# Shaping a nanobody against an HNH nuclease domain

The surface in question combines short strands, stretches of loop and flanking helices, with nonpolar side chains lying among acidic and basic ones. It belongs to an HNH nuclease domain-containing protein from Alphaproteobacteria, and our binder is a nanobody (VHH). All structures and binding effects here are inferred by computation, and none has been observed in an experiment.

Target sequence: MGDTEAERAQKVRIGQDRFRVAVMDYWNRTCPFTGVVEPQLLRASHIIPWADCESDQERLNVHNGLLLSSLWDAAFDSGLVTFDDLGNAIASPSLGKSARLALALEKAPPLQLVDEQRSRLAWHRSEIWVAD

Starting nanobody: QVQLQESGGGLVEAGGSLRLSCLGSGLISDFIYTGWFRQAPGKEREFVASISNSGSKINYADSVKGRFTISRDNAKNTVYLQMSSLKPEDTAVYYCAGTLRRGPTVWGQGTQVTVSS

Backbone model:
């Protein structure tokens, strides 16, 4: 018996909720760039997007997640910002001056990364980040 | 292709100082950031410090703030890490790394720093 569309949609929602809980705990419920702690303003960003993960284990892997305020999440998810192996934010050439200011990109501290996050961010730089 | 070579590591007493150098075989000004990482046995590599191409953006790990200073000298094609007030927990292999807008991060071979009590 296969899943209906409604059952498949519910499994995705449950998985996203579990991922969010894990990512919130991992990052101490705080955006590393803005210091925001309000859950309503925080997003659990997939480094490798949910749809591009090859397994449910990867989809739920906490090292495939960053905890970001809404604007940072949108910038990262859309490929307007990525991160290098040193944890520094790298802006797309397409990211305009007002967005760079709103993100406070000039003062963004480096992320504290482990190698599992670095490997996934290398994928993000290659496949998602808007280089031109 | 740029290669990075660290030097200046060694054995030093707690409270002492060392200056690490990171020399590039090509222009280090081609990196967006150059920085230092360290790795103690059995631990993950951890960020220590980074400096942007222009020198205008400098970051430190909390554990080294106020004790370590990163700097660059483009004329000598070198990035430095001045370490002072060294502690036994600073003992590690120190790696220099440079990042590019596109392409893999370039890592040096590492230099051992050992801080004795």

Residues are numbered sequentially along each chain, without an antibody numbering scheme. Every edit is in the nanobody, and each mutant is compared with the working design, the best one so far. We begin with a nanobody that the modelling cannot place reliably on the target.

## 1. Position 33

What happens if we change Y to T at position 33, in CDR1?

Prediction: The mutant is a poorer predicted binder. Threonine keeps a hydroxyl but gives up the broad aromatic ring. Neither version settles into a dependable pose, so contacts cannot tell us why this matters. We keep the starting design.

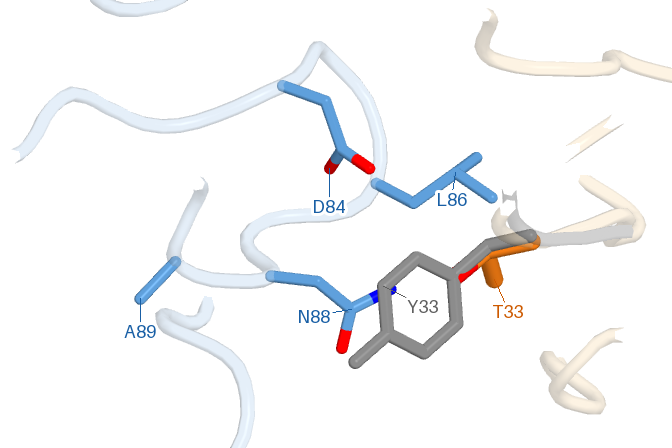
Y to T at position 33 near target D84, L86, N88 and A89, with the old side chain gray, the new one orange and target residues blue, as in all close-ups. Dashes in these pictures mark polar contacts in a single prediction; the text counts only contacts that most of the models share.

## 2. Positions 34 and 104

How does T to L at position 34, in CDR1, combine with P to D at position 104, in CDR3?

Prediction: The predicted effect is positive. A pose now emerges in which the nanobody's L34 brushes target L86, while D104 finds no lasting partner. Leucine suits a nonpolar neighbor, and removing proline may let CDR3 change shape, but we cannot divide the credit. Both edits enter the working design.

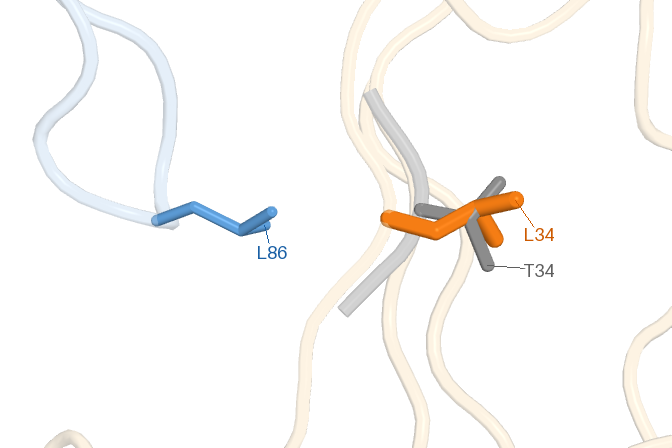
T to L at position 34, with target L86.

## 3. Position 98

What follows from G to Y at position 98, in CDR3?

Prediction: This edit is predicted to diminish binding sharply. G98 has no persistent contact with the target, yet with tyrosine there the complex has no reliable pose. The loop may need glycine's flexibility or lack room for a ring. A residue can matter without gripping the target, and G98 stays.

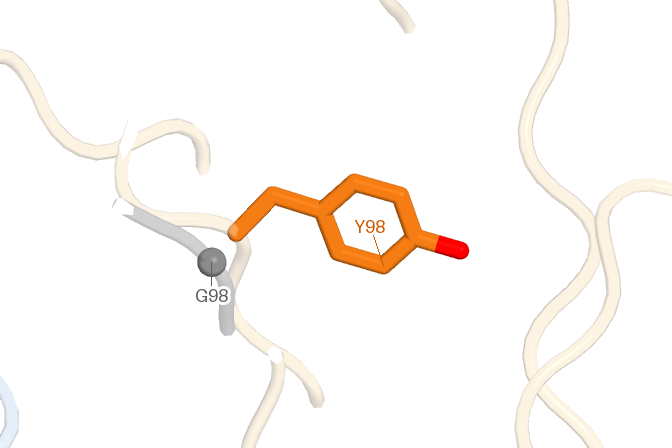
G to Y at position 98, with no target residue near enough to draw.

## 4. Positions 32 and 33

What if CDR1 takes I to K at position 32 and Y to I at position 33?

Prediction: The pair is predicted to destabilize the complex severely. In the working design, I32 rests against target I90 and Y33 against target N88, whereas the mutant cannot be placed with confidence. A charge beside nonpolar I90 could be costly, and so could losing the ring. We keep neither edit.

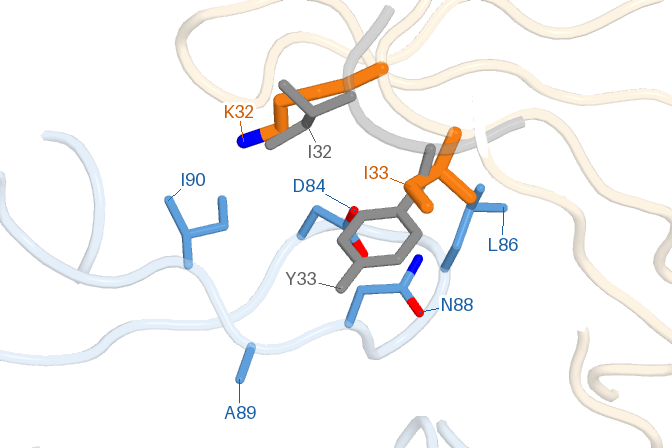
I to K at position 32 and Y to I at position 33, with target D84, L86, N88, A89 and I90.

## 5. Positions 59 and 97

Where do N to V at position 59, in CDR2, and A to R at position 97, in CDR3, take us?

Prediction: The predicted effect is strongly negative. N59 lies against target P110 and A97 against target L86, and after the edits no convincing pose remains. Arginine is long and charged, a plausible mismatch where a methyl group meets a leucine, though the valine may contribute too. The working design stands.

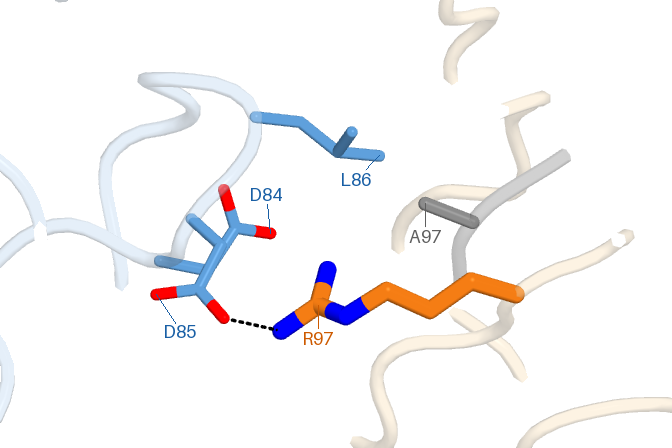
A to R at position 97, with target D84, D85 and L86.

## 6. Positions 99 and 105

How does CDR3 respond to T to I at position 99 and T to V at position 105?

Prediction: We get a much poorer predicted binder. T99 packs against target D84 and hydrogen-bonds to it, while T105 sits against target D85. The replacements keep threonine's branching but have no hydroxyl to offer these acidic residues, which may be why the pose becomes uncertain. Both threonines stay.

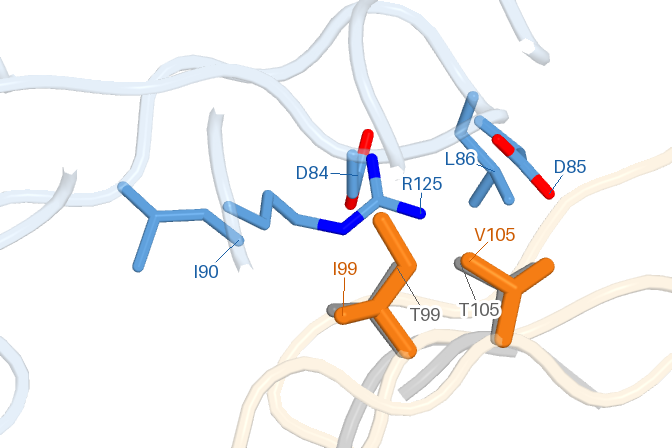
T to I at position 99 and T to V at position 105, laid onto the earlier design's pose, with target D84, D85, L86, I90 and R125.

## 7. Positions 33 and 57

What do you expect from Y to N at position 33, in CDR1, with K to L at position 57, in CDR2?

Prediction: These edits are predicted to diminish binding. N33 retains the contact with target N88 and adds a hydrogen bond to target D84. However, K57 hydrogen-bonds to the target backbone at L105 and A108 and leans on E106, whereas L57 only grazes E106. The new bond may not repay the loss of those bonds and the ring. We discard the pair.

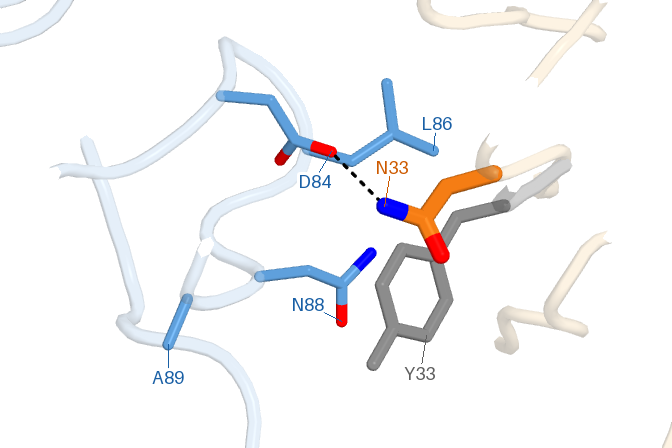
Y to N at position 33, with target D84, L86, N88 and A89.

## 8. Positions 32 and 34

Suppose CDR1 carries I to R at position 32 and L to I at position 34: what then?

Prediction: The predicted effect is heavily negative. Beforehand, I32 meets target I90 and L34 lightly touches target L86; afterward there is no trustworthy pose. As in mutant 4, a positive charge replaces a nonpolar contact, but again a second edit clouds the cause. Neither is carried forward.

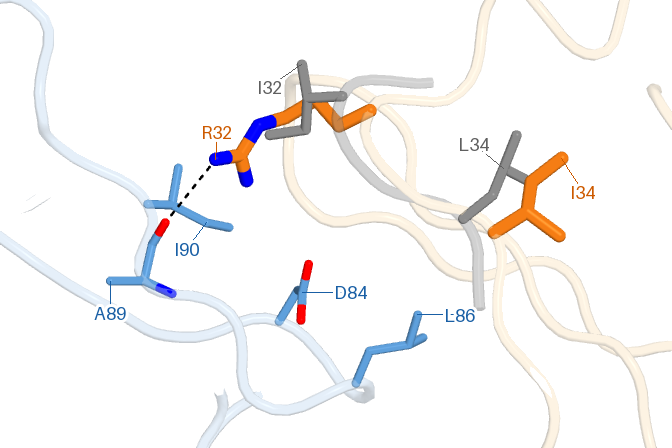
I to R at position 32 and L to I at position 34, with target D84, L86, A89 and I90.

## 9. Positions 53 and 101

What comes of N to D at position 53, in CDR2, and R to Q at position 101, in CDR3?

Prediction: This mutant is a better predicted binder. Position 53 makes no lasting contact in either form, and Q101 skims target W129 just as R101 does, so the contacts do not explain the gain. Both edits make the nanobody's net charge more negative, which might matter at longer range. Both join the working design.

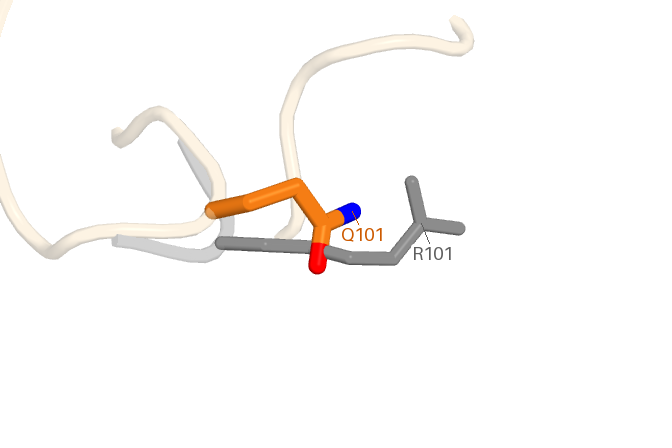
R to Q at position 101, with no target residue within drawing distance.

## 10. Position 99

What does T to L at position 99, in CDR3, do on its own?

Prediction: It is predicted to destabilize the complex greatly. T99 hydrogen-bonds to target D84 and packs against it, while the leucine version has no dependable pose. This single edit supports our reading of mutant 6: a larger, nonpolar side chain appears ill suited to that carboxylate. T99 remains.

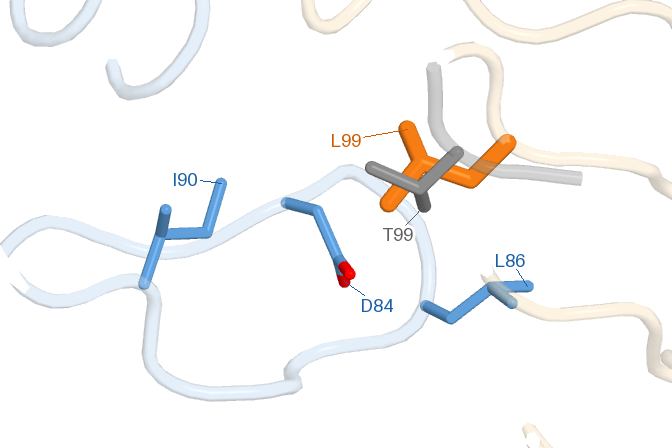
T to L at position 99, with target D84, L86 and I90.

## 11. Position 103

And what of G to L at position 103, also in CDR3?

Prediction: The edit is predicted to boost binding substantially. Glycine offers a backbone hydrogen bond to target R125, and leucine trades it for packing against target I90, R125 and W129. An isoleucine, a tryptophan and the hydrocarbon stem of an arginine make a natural nonpolar seat, and filling it probably drives the gain. Meanwhile, the nanobody's Y33 takes over from I32 in contacting I90. L103 enters the working design.

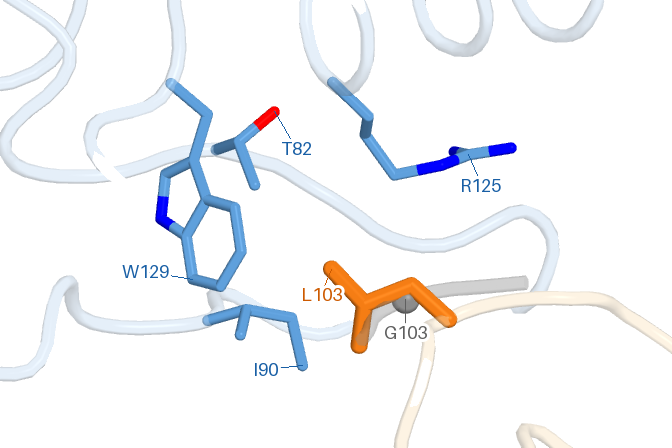
G to L at position 103, with target T82, I90, R125 and W129.

## 12. Positions 34 and 97

How do L to I at position 34, in CDR1, and A to I at position 97, in CDR3, fare?

Prediction: The result is a far poorer predicted binder. Position 34 still grazes target L86, and position 97 still packs against it. In the framework, F37 gains target R118, and F47 gains L86 but loses Q112. The extra bulk at 97 may nudge the nanobody out of its fit, though the contacts leave so large a loss unexplained. We retain L34 and A97.

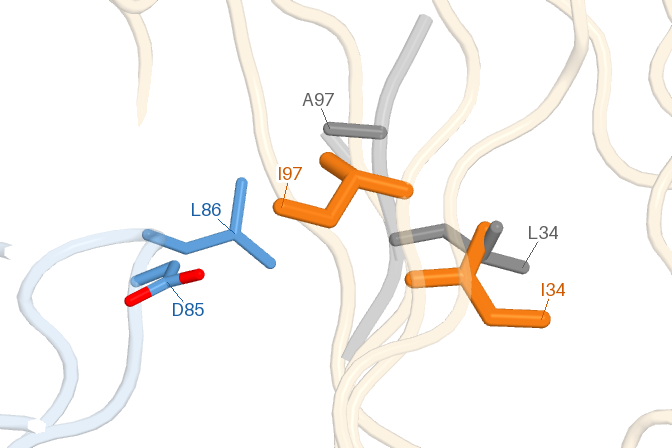
L to I at position 34 and A to I at position 97, with target D85 and L86.

## 13. Positions 50 and 57

What happens when CDR2 takes S to A at position 50 and K to G at position 57?

Prediction: The pair is predicted to diminish binding greatly. A50 brushes target N88 and P110 as serine does, but G57 loses lysine's bonds to the backbone of target L105 and A108 and only skims E106.

New hydrogen bonds run from the nanobody's Y33 and N59 to the target backbone at A89 and A108, respectively, and from S56 to target E106. Against that, F47 leaves target Q112, L103 leaves target R125, and T105 loses the hydrogen bond it now makes to target D85 in the working design. The interface seems to shift at a net cost, and we drop both edits.

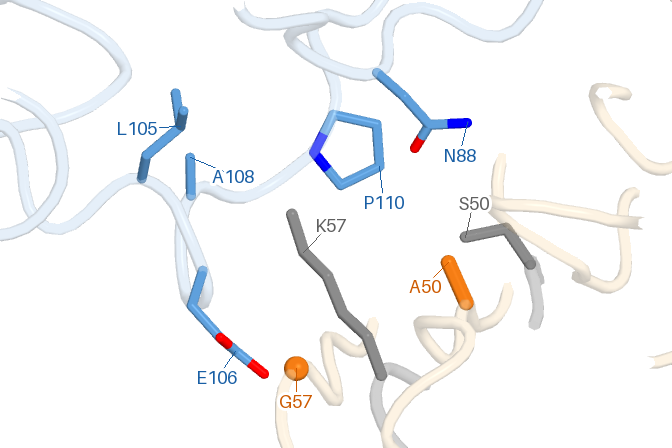
S to A at position 50 and K to G at position 57, with target N88, L105, E106, A108 and P110.

## 14. Positions 57 and 98

What should we expect of K to N at position 57, in CDR2, alongside G to Y at position 98, in CDR3?

Prediction: The predicted effect is strongly negative. N57 hydrogen-bonds to the target backbone at E106 and A108, but lacks lysine's bond to L105 and its packing on E106. G98 by now lightly touches target L86, while Y98 holds no stable contact. Since that tyrosine is costly by itself in mutant 3, we cannot pin this result on asparagine. The working design is unchanged.

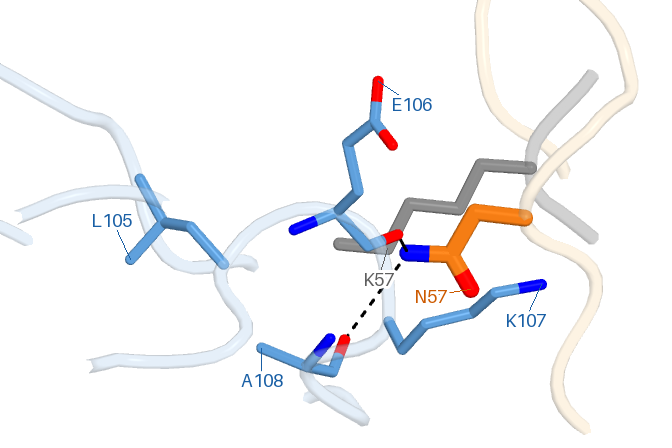
K to N at position 57, with target L105, E106, K107 and A108.

## 15. Positions 57 and 59

How does CDR2 behave with K to D at position 57 and N to T at position 59?

Prediction: These edits are predicted to destabilize the complex markedly. K57 engages target L105, E106 and A108, and N59 lies against target P110, but the mutant has no reliable placement. Aspartate cannot donate hydrogen bonds to backbone carbonyls and may repel E106, although the threonine's share is unknown. We keep K57 and N59.

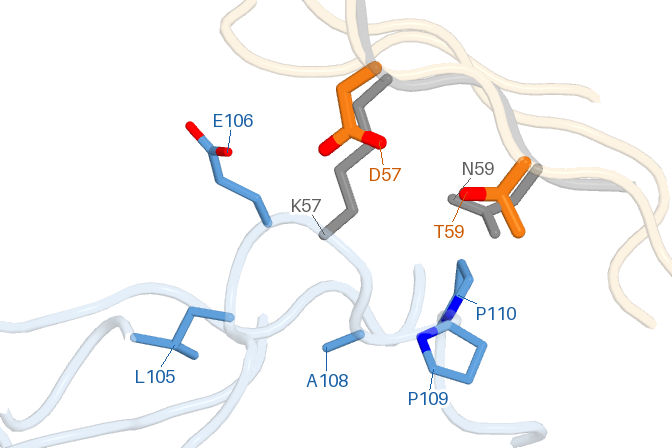
K to D at position 57 and N to T at position 59, with target L105, E106, A108, P109 and P110.

## 16. Positions 35 and 105

What do G to D at position 35, in CDR1, and T to Y at position 105, in CDR3, bring?

Prediction: This is a much poorer predicted binder. G35 just reaches target L86, and T105 both packs on and hydrogen-bonds to target D85; with the edits, the pose is no longer credible. Aspartate may force a charge against L86, and tyrosine may hold its hydroxyl too far out for D85. Neither edit is kept.

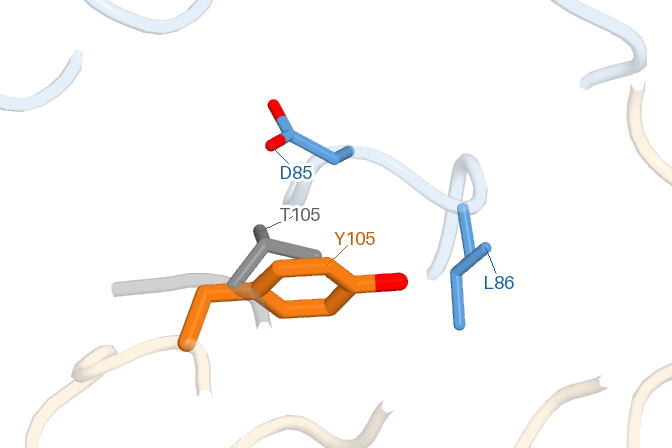
T to Y at position 105, with target D85 and L86.

## The best design

Mutant 11 is the best overall, a far better predicted binder than the start, with a confidently modelled interface. It carries L34, D53, Q101, L103 and D104.

Final nanobody: QVQLQESGGGLVEAGGSLRLSCLGSGLISDFIYLGWFRQAPGKEREFVASISDSGSKINYADSVKGRFTISRDNAKNTVYLQMSSLKPEDTAVYYCAGTLQRLDTVWGQGTQVTVSS

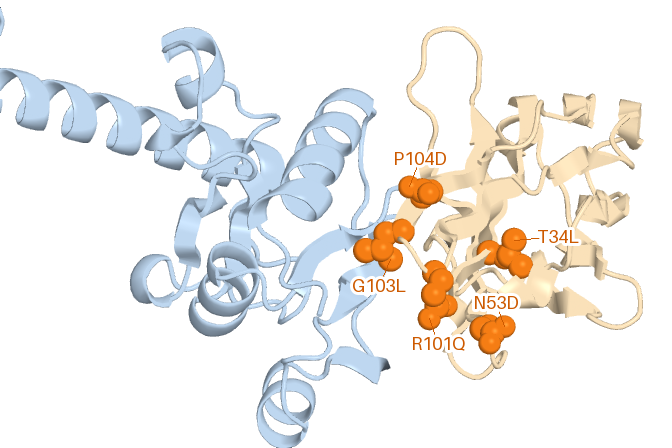
The whole final complex, with the target pale blue, the nanobody pale orange and the side chains that differ from the start as orange spheres.

## What does this target want?

The predictions favor a nonpolar side chain at nanobody position 103, where leucine meets target I90, R125 and W129. They also favor small hydroxyl-bearing residues beside the target's aspartates: T99 at D84 and, less directly tested, T105 at D85. Position 57 appears to need a long hydrogen-bond donor such as lysine for the backbone of target L105 and A108, though every replacement comes with a second edit.

Around these, the modelled interface uses the ring of Y33 on target N88 and I90, A97 and F37 on target L86, N59 on target P110, and F47 on target P110 and Q112. Framework E44 touches target V114 but lies near the like charge of target D115, a possible liability left untested.

The predictions argue most clearly against leucine at 99 and tyrosine at 98. Paired edits also suggest avoiding bulk at 97 and 105, positive charge at 32, and negative charge at 35 or 57.